# Mutations in a minibinder against a gammaproteobacterial fimbrial protein

The starting design, a 68-residue minibinder containing strands, loops and a helix, had no well-defined position on its target, a fimbrial protein from Gammaproteobacteria. Every structure and effect reported here was predicted computationally, and none was measured.

Target sequence: MNLITKLFAAAALATASMSAHAVQADITVWADIDPTLALLKADGTPLSDVVELGYRAGSGTTAGLVPWTDQVRVFSNDITKDITVRLGSAPSLIPTMAGPTATAVPLSVHLNSVALTAAGVDFTAASLFPGSNYPGASIVLPLTISQTTAGPIAVAGRYEGIVSLVMVQKS

Starting design: GKYAAMVNPFPDADDGDYLPILVLLWEKDENGKWQPPKPLSAPKIKKDDPDAAEKFKKLAEEAIKEAQ

Folding the sequences together gives this model.
């Protein structure tokens, strides 16, 4: 490969890099909520069903997907009951329109700063509903979706994922 | 009973001159199983209404009463 061919290939790669954040990451949030509960944004409006993560180009742990956070509340018809929250499956971004060496990008989900798992995490009624038997709203809970391992995504392209939340009121 | 209601003035919401109010109503079916909650229309209550606290206090009771 001569110097002109290297410059042409570098220009093609620079054009891909000049497409800037050549990583597009779209996440569908799917929620399976017990009928005794509701999960809404903190202001009482419905959650977004699609989330786009930002991307910071570069190197090191400050590069990669920008964590996405929204403020939510759980609403319960019985604030004395604990709630189990789990992931329906381990979430990851799957390359859908990316180069042939692209691999899945694992995602982490936190609710109220607690890492969620497929096995589930119990949130106590006292932690969710302190100091009130009425009106059935939890404290504001941050919901965060982030890249499990910080850093750049090596292969440019479109990535898509599903975050499946399951909430169950305990008896 | 066969109903439960939640009424929340949402301090994190902005509804202009009005109290931001969410009303949810839960109902048990004939087998005693709770069904998903229904959002209900709430009356518009101005933040500066001198009767706002009293009107707000009664919203959950009124929702249950009207559902019966």
């Amino acid at each position: 490969m001569n110097l002109i061919t290297k410059l042409f290939a570098a220009a093609a790669l620079a054009t891909a890099s000049m497409s800037a954040h050549a990583v597009q990451a779209d996440i569908t949030v799917w929620a399976d909520i017990d009928p005794t509960l509701a999960l809404l944004k903190a202001d009482g409006t419905p959650l977004s069903d699609v989330v786009e993560l930002g991307y910071r180009a570069g190197s090191g742990t400050t590069a990669g997907l920008v964590p996405w956070t929204d403020q939510v509340r759980v609403f319960s018809n019985d604030i004395t009951k604990d709630i189990t929250v789990r992931l329906g499956s381990a979430p990851s971004l799957i390359p859908t329109m990316a180069g042939p060496t692209a691999t899945a990008v694992p995602l982490s989900v936190h609710l109220n700063s607690v890492a969620l798992t497929a096995a589930g995490v119990d949130f106590t009624a006292a932690s969710l509903f302190p100091g009130s038997n009425y009106p059935g709203a939890s404290i504001v809970l941050p919901l965060t979706i982030s890249q499990t391992t910080a850093g750049p995504i090596a292969v440019a392209g479109r990535y898509e994922g599903i975050v499946s939340l399951v909430m169950v009121q305990k008896s | 009973g066969k109903y439960a209601a939640m009424v929340n003035p949402f301090p994190d919401a902005d509804d202009g001159d009005y109290l931001p109010i969410l009303v949810l109503l839960w109902e048990k079916d004939e087998n005693g199983k709770w069904q998903p909650p229904k959002p209900l229309s709430a009356p518009k209550i101005k933040k500066d209404d001198p009767d706002a606290a009293e009107k707000f206090k009664k919203l959950a009771e009124e929702a249950i009463k009207e559902a019966q």

Each mutant was made from and compared with the parent sequence, meaning the best design up to that point. All mutations were in the binder.

## W26F

W26, in the second strand, had no assignable target contacts and was replaced with a smaller aromatic residue. Under W26F, predicted affinity went down. The mutant also lacked a reliable pose, so contacts could not explain the loss.

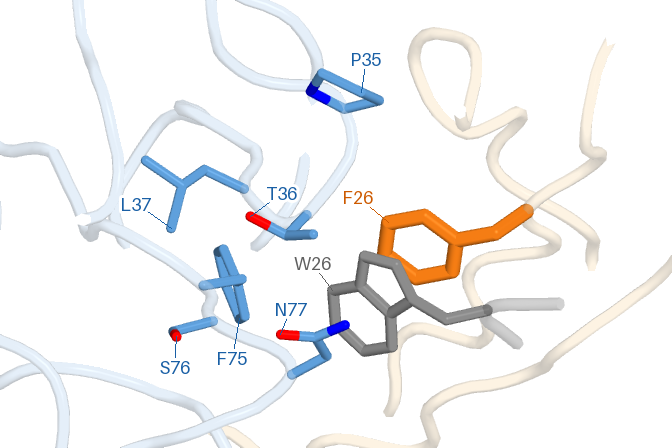
W26F near target P35, T36, L37, F75, S76 and N77, with the old side chain gray, the new one orange and target residues blue. Dashes in these pictures mark polar contacts in a single prediction; only those that persist from model to model count as bonds in the text.

## F10I, L24G and W34F

This mutant shrank the loop aromatics F10 and W34 and removed the side chain of L24 in the second strand; none had defined partners. For the combination, modelled binding was lower. Placement stayed uncertain, and the loss of hydrophobic surface was only a possible cause.

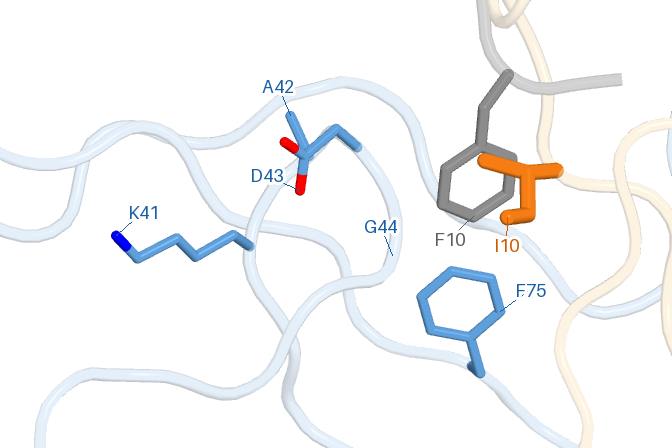
F10I with target K41, A42, D43, G44 and F75.

## N8L, D12W and P36V

Hydrophobic residues replaced N8 in the first strand and D12 and P36 in loops, all without established contacts. As a variant of the parent sequence, this mutant was a weaker predicted binder. It found no settled site, and the three effects could not be separated.

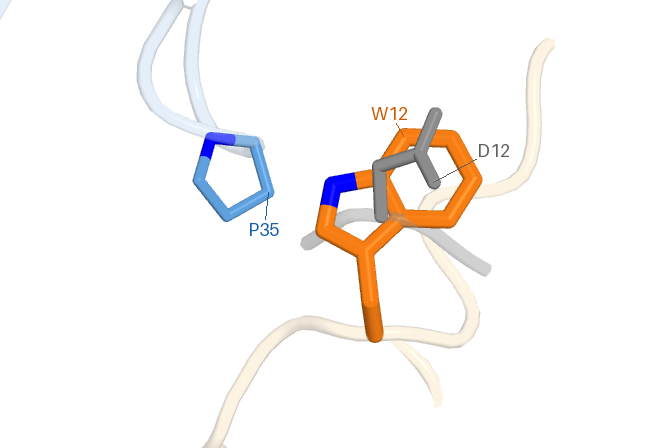
D12W beside target P35, with the old binder overlaid on the new pose.

## A5F, V7I and W26T

A5 and V7 in the first strand were enlarged, while W26 became a small polar threonine. None had known partners. Expected affinity was diminished versus the parent sequence, and no dependable interface emerged to show why.

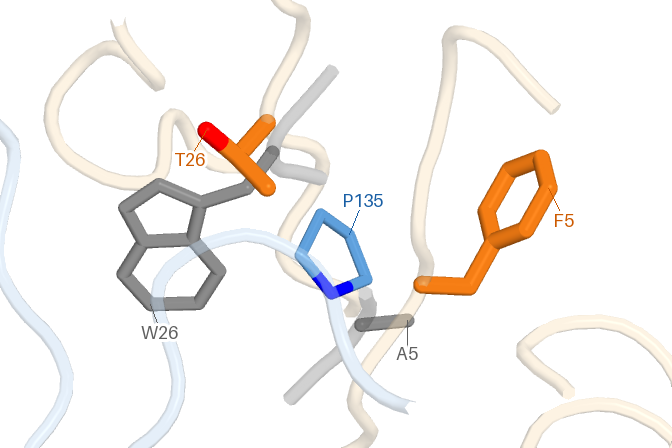
W26T and A5F with target P135, the old binder overlaid on the new pose.

## M6N

M6, a first-strand methionine with unresolved contacts, was exchanged for a shorter, polar residue. Carrying M6N, the modelled complex appeared less stable than that of the parent sequence. A preference for nonpolar side chains was plausible, although the pose remained undefined.

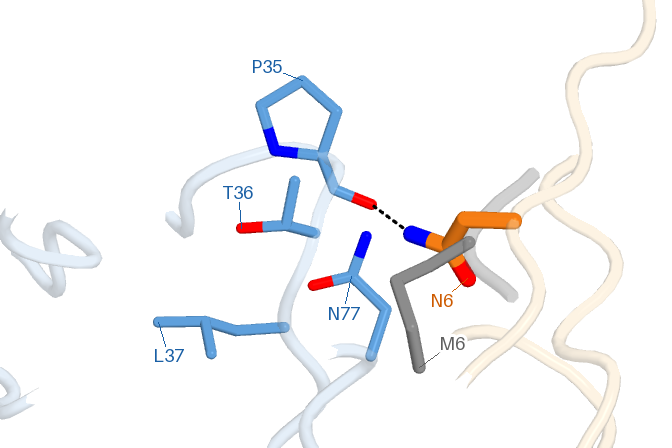
M6N with target P35, T36, L37 and N77, the old binder overlaid on the new pose.

## W26K

A flexible, positively charged lysine replaced W26, which still had no identified partner. The prediction counted W26K as a loss for binding. The binder remained unplaced, leaving the cause open.

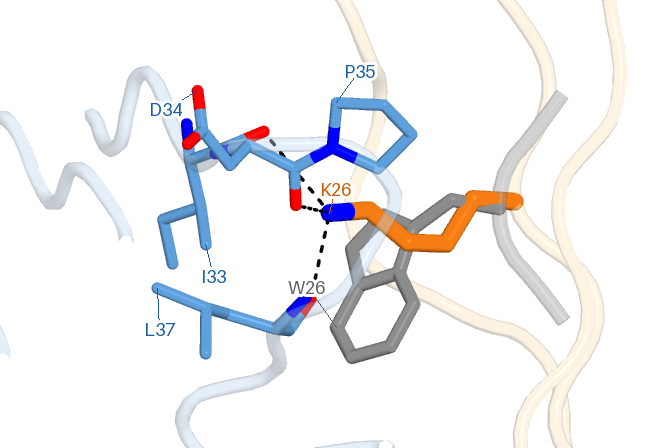
W26K with target I33, D34, P35 and L37, the old binder overlaid on the new pose.

## N8F, W26V and P37F

Phenylalanines replaced strand residue N8 and loop residue P37, and valine replaced W26, all at positions without defined contacts. Under these mutations, computed affinity went down. No clear pose resulted, and no single mutation could be blamed.

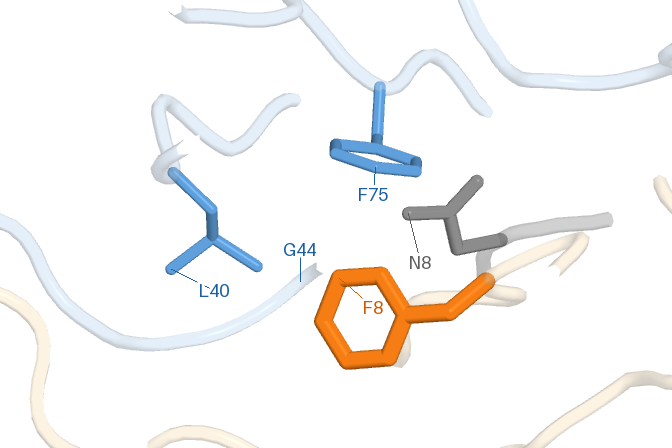
N8F with target L40, G44 and F75, the old binder overlaid on the new pose.

## W26A

The side chain of W26, its partners undetermined, was cut back to a methyl group. For W26A, predicted binding was lower. The large ring may have mattered, but the mutant gave no trustworthy interface to inspect.

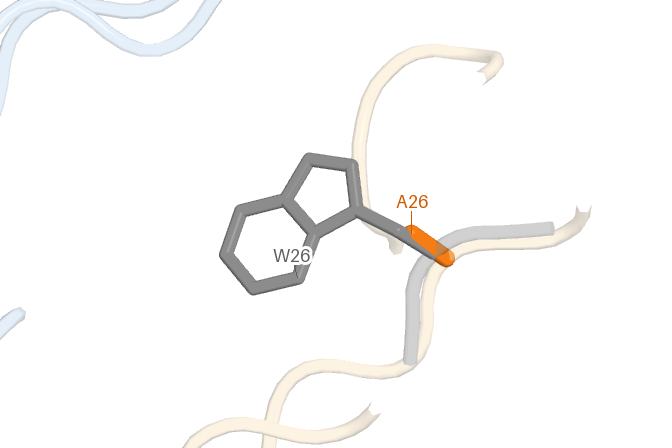
W26A, with the old binder overlaid on the new pose and no target residue close enough to draw.

## W26N

Asparagine, which can donate hydrogen bonds but has no ring, replaced the unplaced W26. This variant of the parent sequence was a weaker binder in the model, again without a settled pose. A donor group alone seemed unable to substitute for tryptophan.

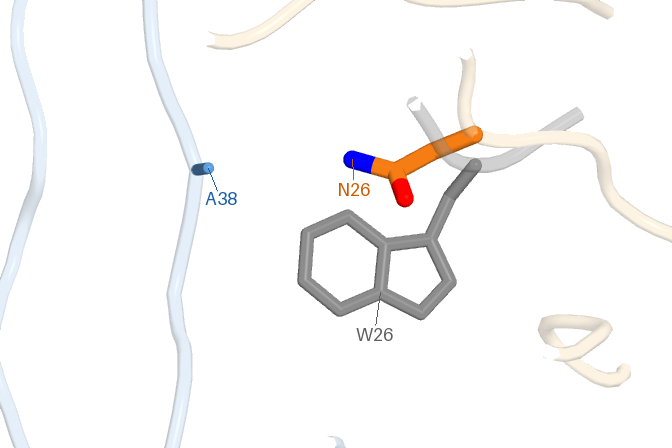
W26N near target A38, with the old binder overlaid on the new pose.

## N8V, D12K and W34L

This mutant put valine at strand position 8, reversed the charge at loop position 12 and made loop position 34 aliphatic. The original residues had no assignable contacts. Predicted affinity was diminished, with no reliable pose to explain it, and the starting design remained the parent sequence.

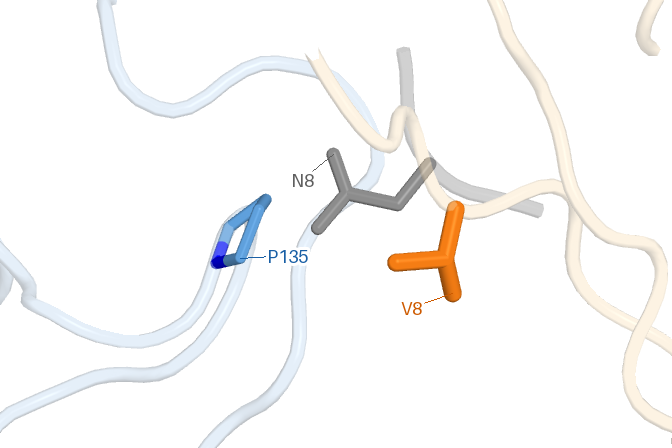
N8V near target P135, with the old binder overlaid on the new pose.

## A4K

A4, a small first-strand residue without defined contacts, became a long, positively charged lysine. Carrying A4K, the modelled complex appeared far more stable, and this mutant became the parent sequence.

The binder now adopted a well-defined pose, in which K4 lay against target N77 and hydrogen-bonded to its backbone. Unchanged residues also gained partners: binder W26 sat among target T36, F75, S76 and N77, and binder F10 met the target's A42–G44 loop and F75. Lysine's reach and hydrogen bonding probably helped fix an orientation in which these existing aromatics could engage.

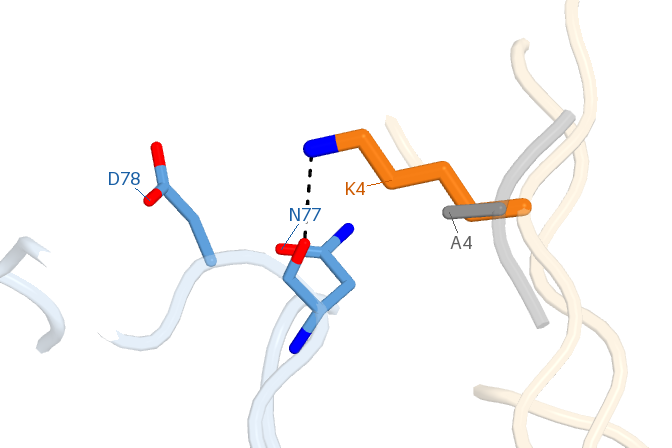
A4K with target N77 and D78.

## K4N, F10T and W26Y

Three interface residues were made smaller. K4 had bonded to target N77, F10 had covered target A42–G44 and F75, and W26 had supplemented its packing with hydrogen bonds to the target backbone at P35 and T36. The prediction marked this mutant as a large loss for binding. The defined pose disappeared, plausibly because several anchors were weakened together, although their shares were unknown.

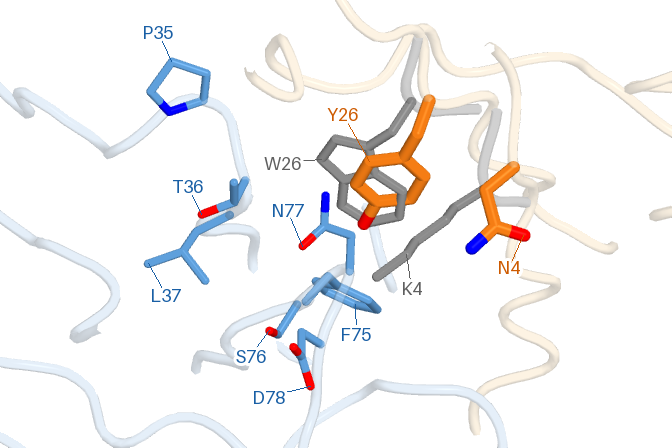
W26Y and K4N laid onto the earlier pose, with target P35–L37 and F75–D78.

## N8R

N8, which had rested against target F75, was changed to arginine. Under N8R, predicted affinity went down sharply, and the binder could no longer be placed reliably. A long, charged side chain may have been hard to accommodate beside that nonpolar ring.

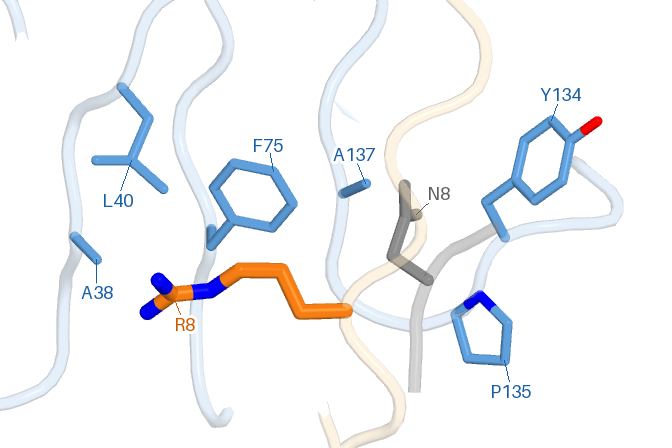
N8R with target A38, L40, F75, Y134, P135 and A137.

## N8F, S41P and F56I

Of the residues mutated here, N8 had contacted target F75, whereas S41 in a loop and F56 in the helix had no consistent target partners. For this combination, predicted binding was higher, and all three mutations were carried forward.

F8 packed against target R73, F75, Y134 and A137. I56 only grazed target Y134, P41 made no persistent contact, and binder M6 lost its contact with target P135. Aromatic packing by F8 was a plausible source of the gain, but no mutant isolated it. N8F had also appeared in an earlier unfavorable combination, which lacked both K4 and W26, so any benefit probably depended on context.

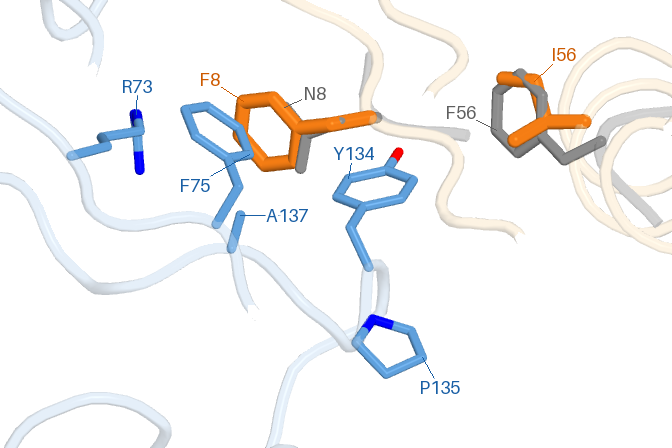
N8F and F56I with target R73, F75, Y134, P135 and A137.

## P36W

Binder loop residue P36, which had lain against target P35, became tryptophan. As a variant of the parent sequence, P36W was a far weaker predicted binder.

W36 still touched target P35 and added a hydrogen bond to the backbone of target I33. Elsewhere, binder M6 traded target F75 for N77, and binder F8 traded target R73 for G136. The contacts did not clearly account for so large a loss. Added bulk or the removal of proline's rigidity may have shifted the interface; the earlier P36V mutant had also lacked this proline.

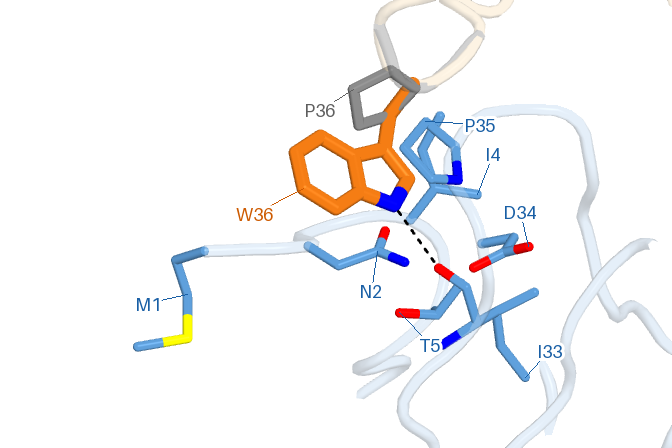
P36W with target M1, N2, I4, T5, I33, D34 and P35.

## W26A in the A4K, N8F, S41P and F56I background

Alanine again replaced W26, which in this parent sequence hydrogen-bonded to the target backbone at P35 and T36 and nestled against target T36, L37, F75, S76 and N77. Computed affinity was greatly diminished, and the pose was lost.

Tryptophan combines a broad ring with a hydrogen-bond donor, and this site probably used both. That reading fitted the losses with phenylalanine, lysine and asparagine, and with threonine, valine and tyrosine in combined mutants. Tyrosine offers both features, but in a different size and geometry.

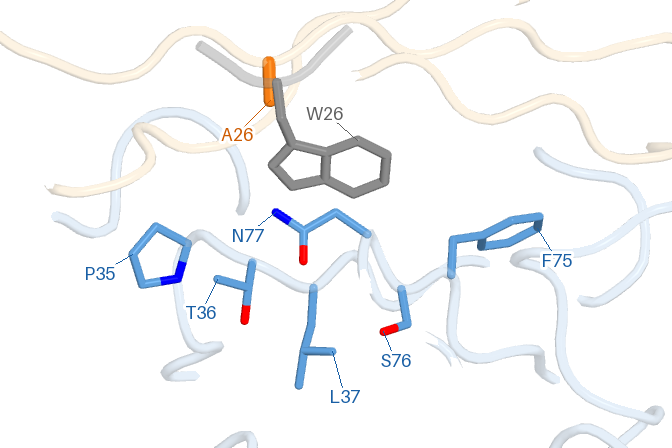
W26A laid onto the earlier pose, with target P35, T36, L37, F75, S76 and N77.

## M6V

M6, which had touched target F75 and G136, was replaced with the shorter, branched valine. Carrying M6V, the modelled complex appeared more stable than that of the parent sequence, and the mutation was kept.

V6 retained the contact with target G136 but not F75, while binder L22 gained one with target L40. Valine favors strands, and its compact shape may have let neighboring residues settle closer. Shortening alone seemed insufficient, since polar asparagine had lowered predicted binding in the starting design.

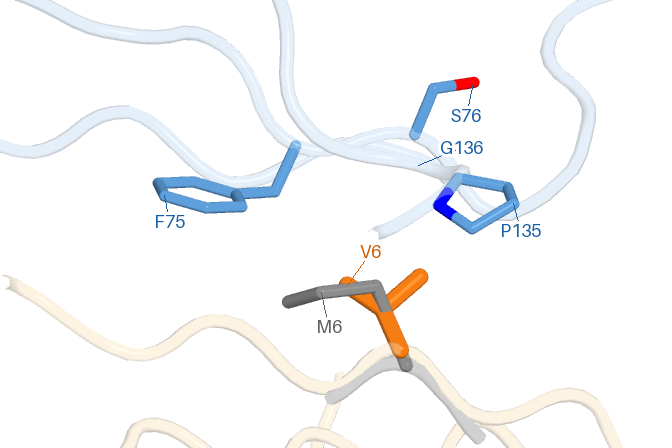
M6V with target F75, S76, P135 and G136.

## The design carrying A4K, M6V, N8F, S41P and F56I

The best design overall combined these five mutations. It had a confidently modelled interface and far better predicted binding than the starting design.

Final sequence: GKYKAVVFPFPDADDGDYLPILVLLWEKDENGKWQPPKPLPAPKIKKDDPDAAEKIKKLAEEAIKEAQ

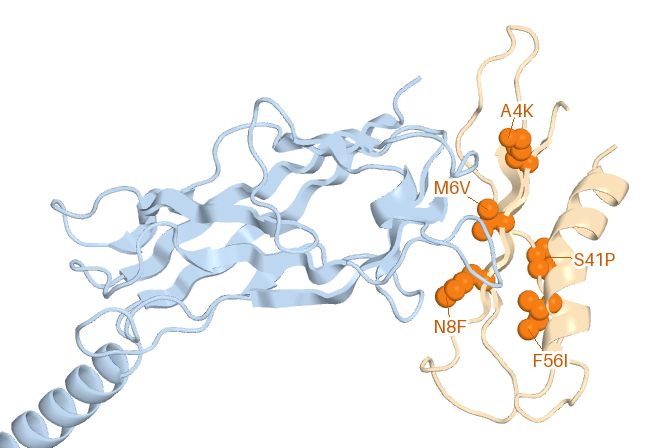
The final complex, with the target pale blue, the binder pale orange and side chains that differ from the start as orange spheres.

## What the predictions favored for this target

The predictions favored a largely hydrophobic strand face around target F75, formed by binder F8, L22, L24 and W26 together with loop residue F10, and secured by hydrogen bonds to the target backbone. The clearest evidence supported lysine at position 4, against target N77, and tryptophan at position 26, bridging target P35–L37 and F75–N77. Position 6 suited a compact, nonpolar valine. Phenylalanine at position 8 reached both target F75 and Y134, although its benefit was seen only in combination.

At the edges, binder W34 and P36 met target T36 and P35, respectively. Binder P9, I56 and K57 gathered at target Y134, with K57 also reaching target N133. Of these binder positions, only 36 was mutated alone, and proline was preferred.

The predictions disfavored every tested replacement of W26, arginine at position 8, asparagine at position 6, tryptophan at position 36, and combinations that shrank K4, F10, L24 or W34. They favored side chains that fitted the interface as a whole, even over ones that made more local contacts.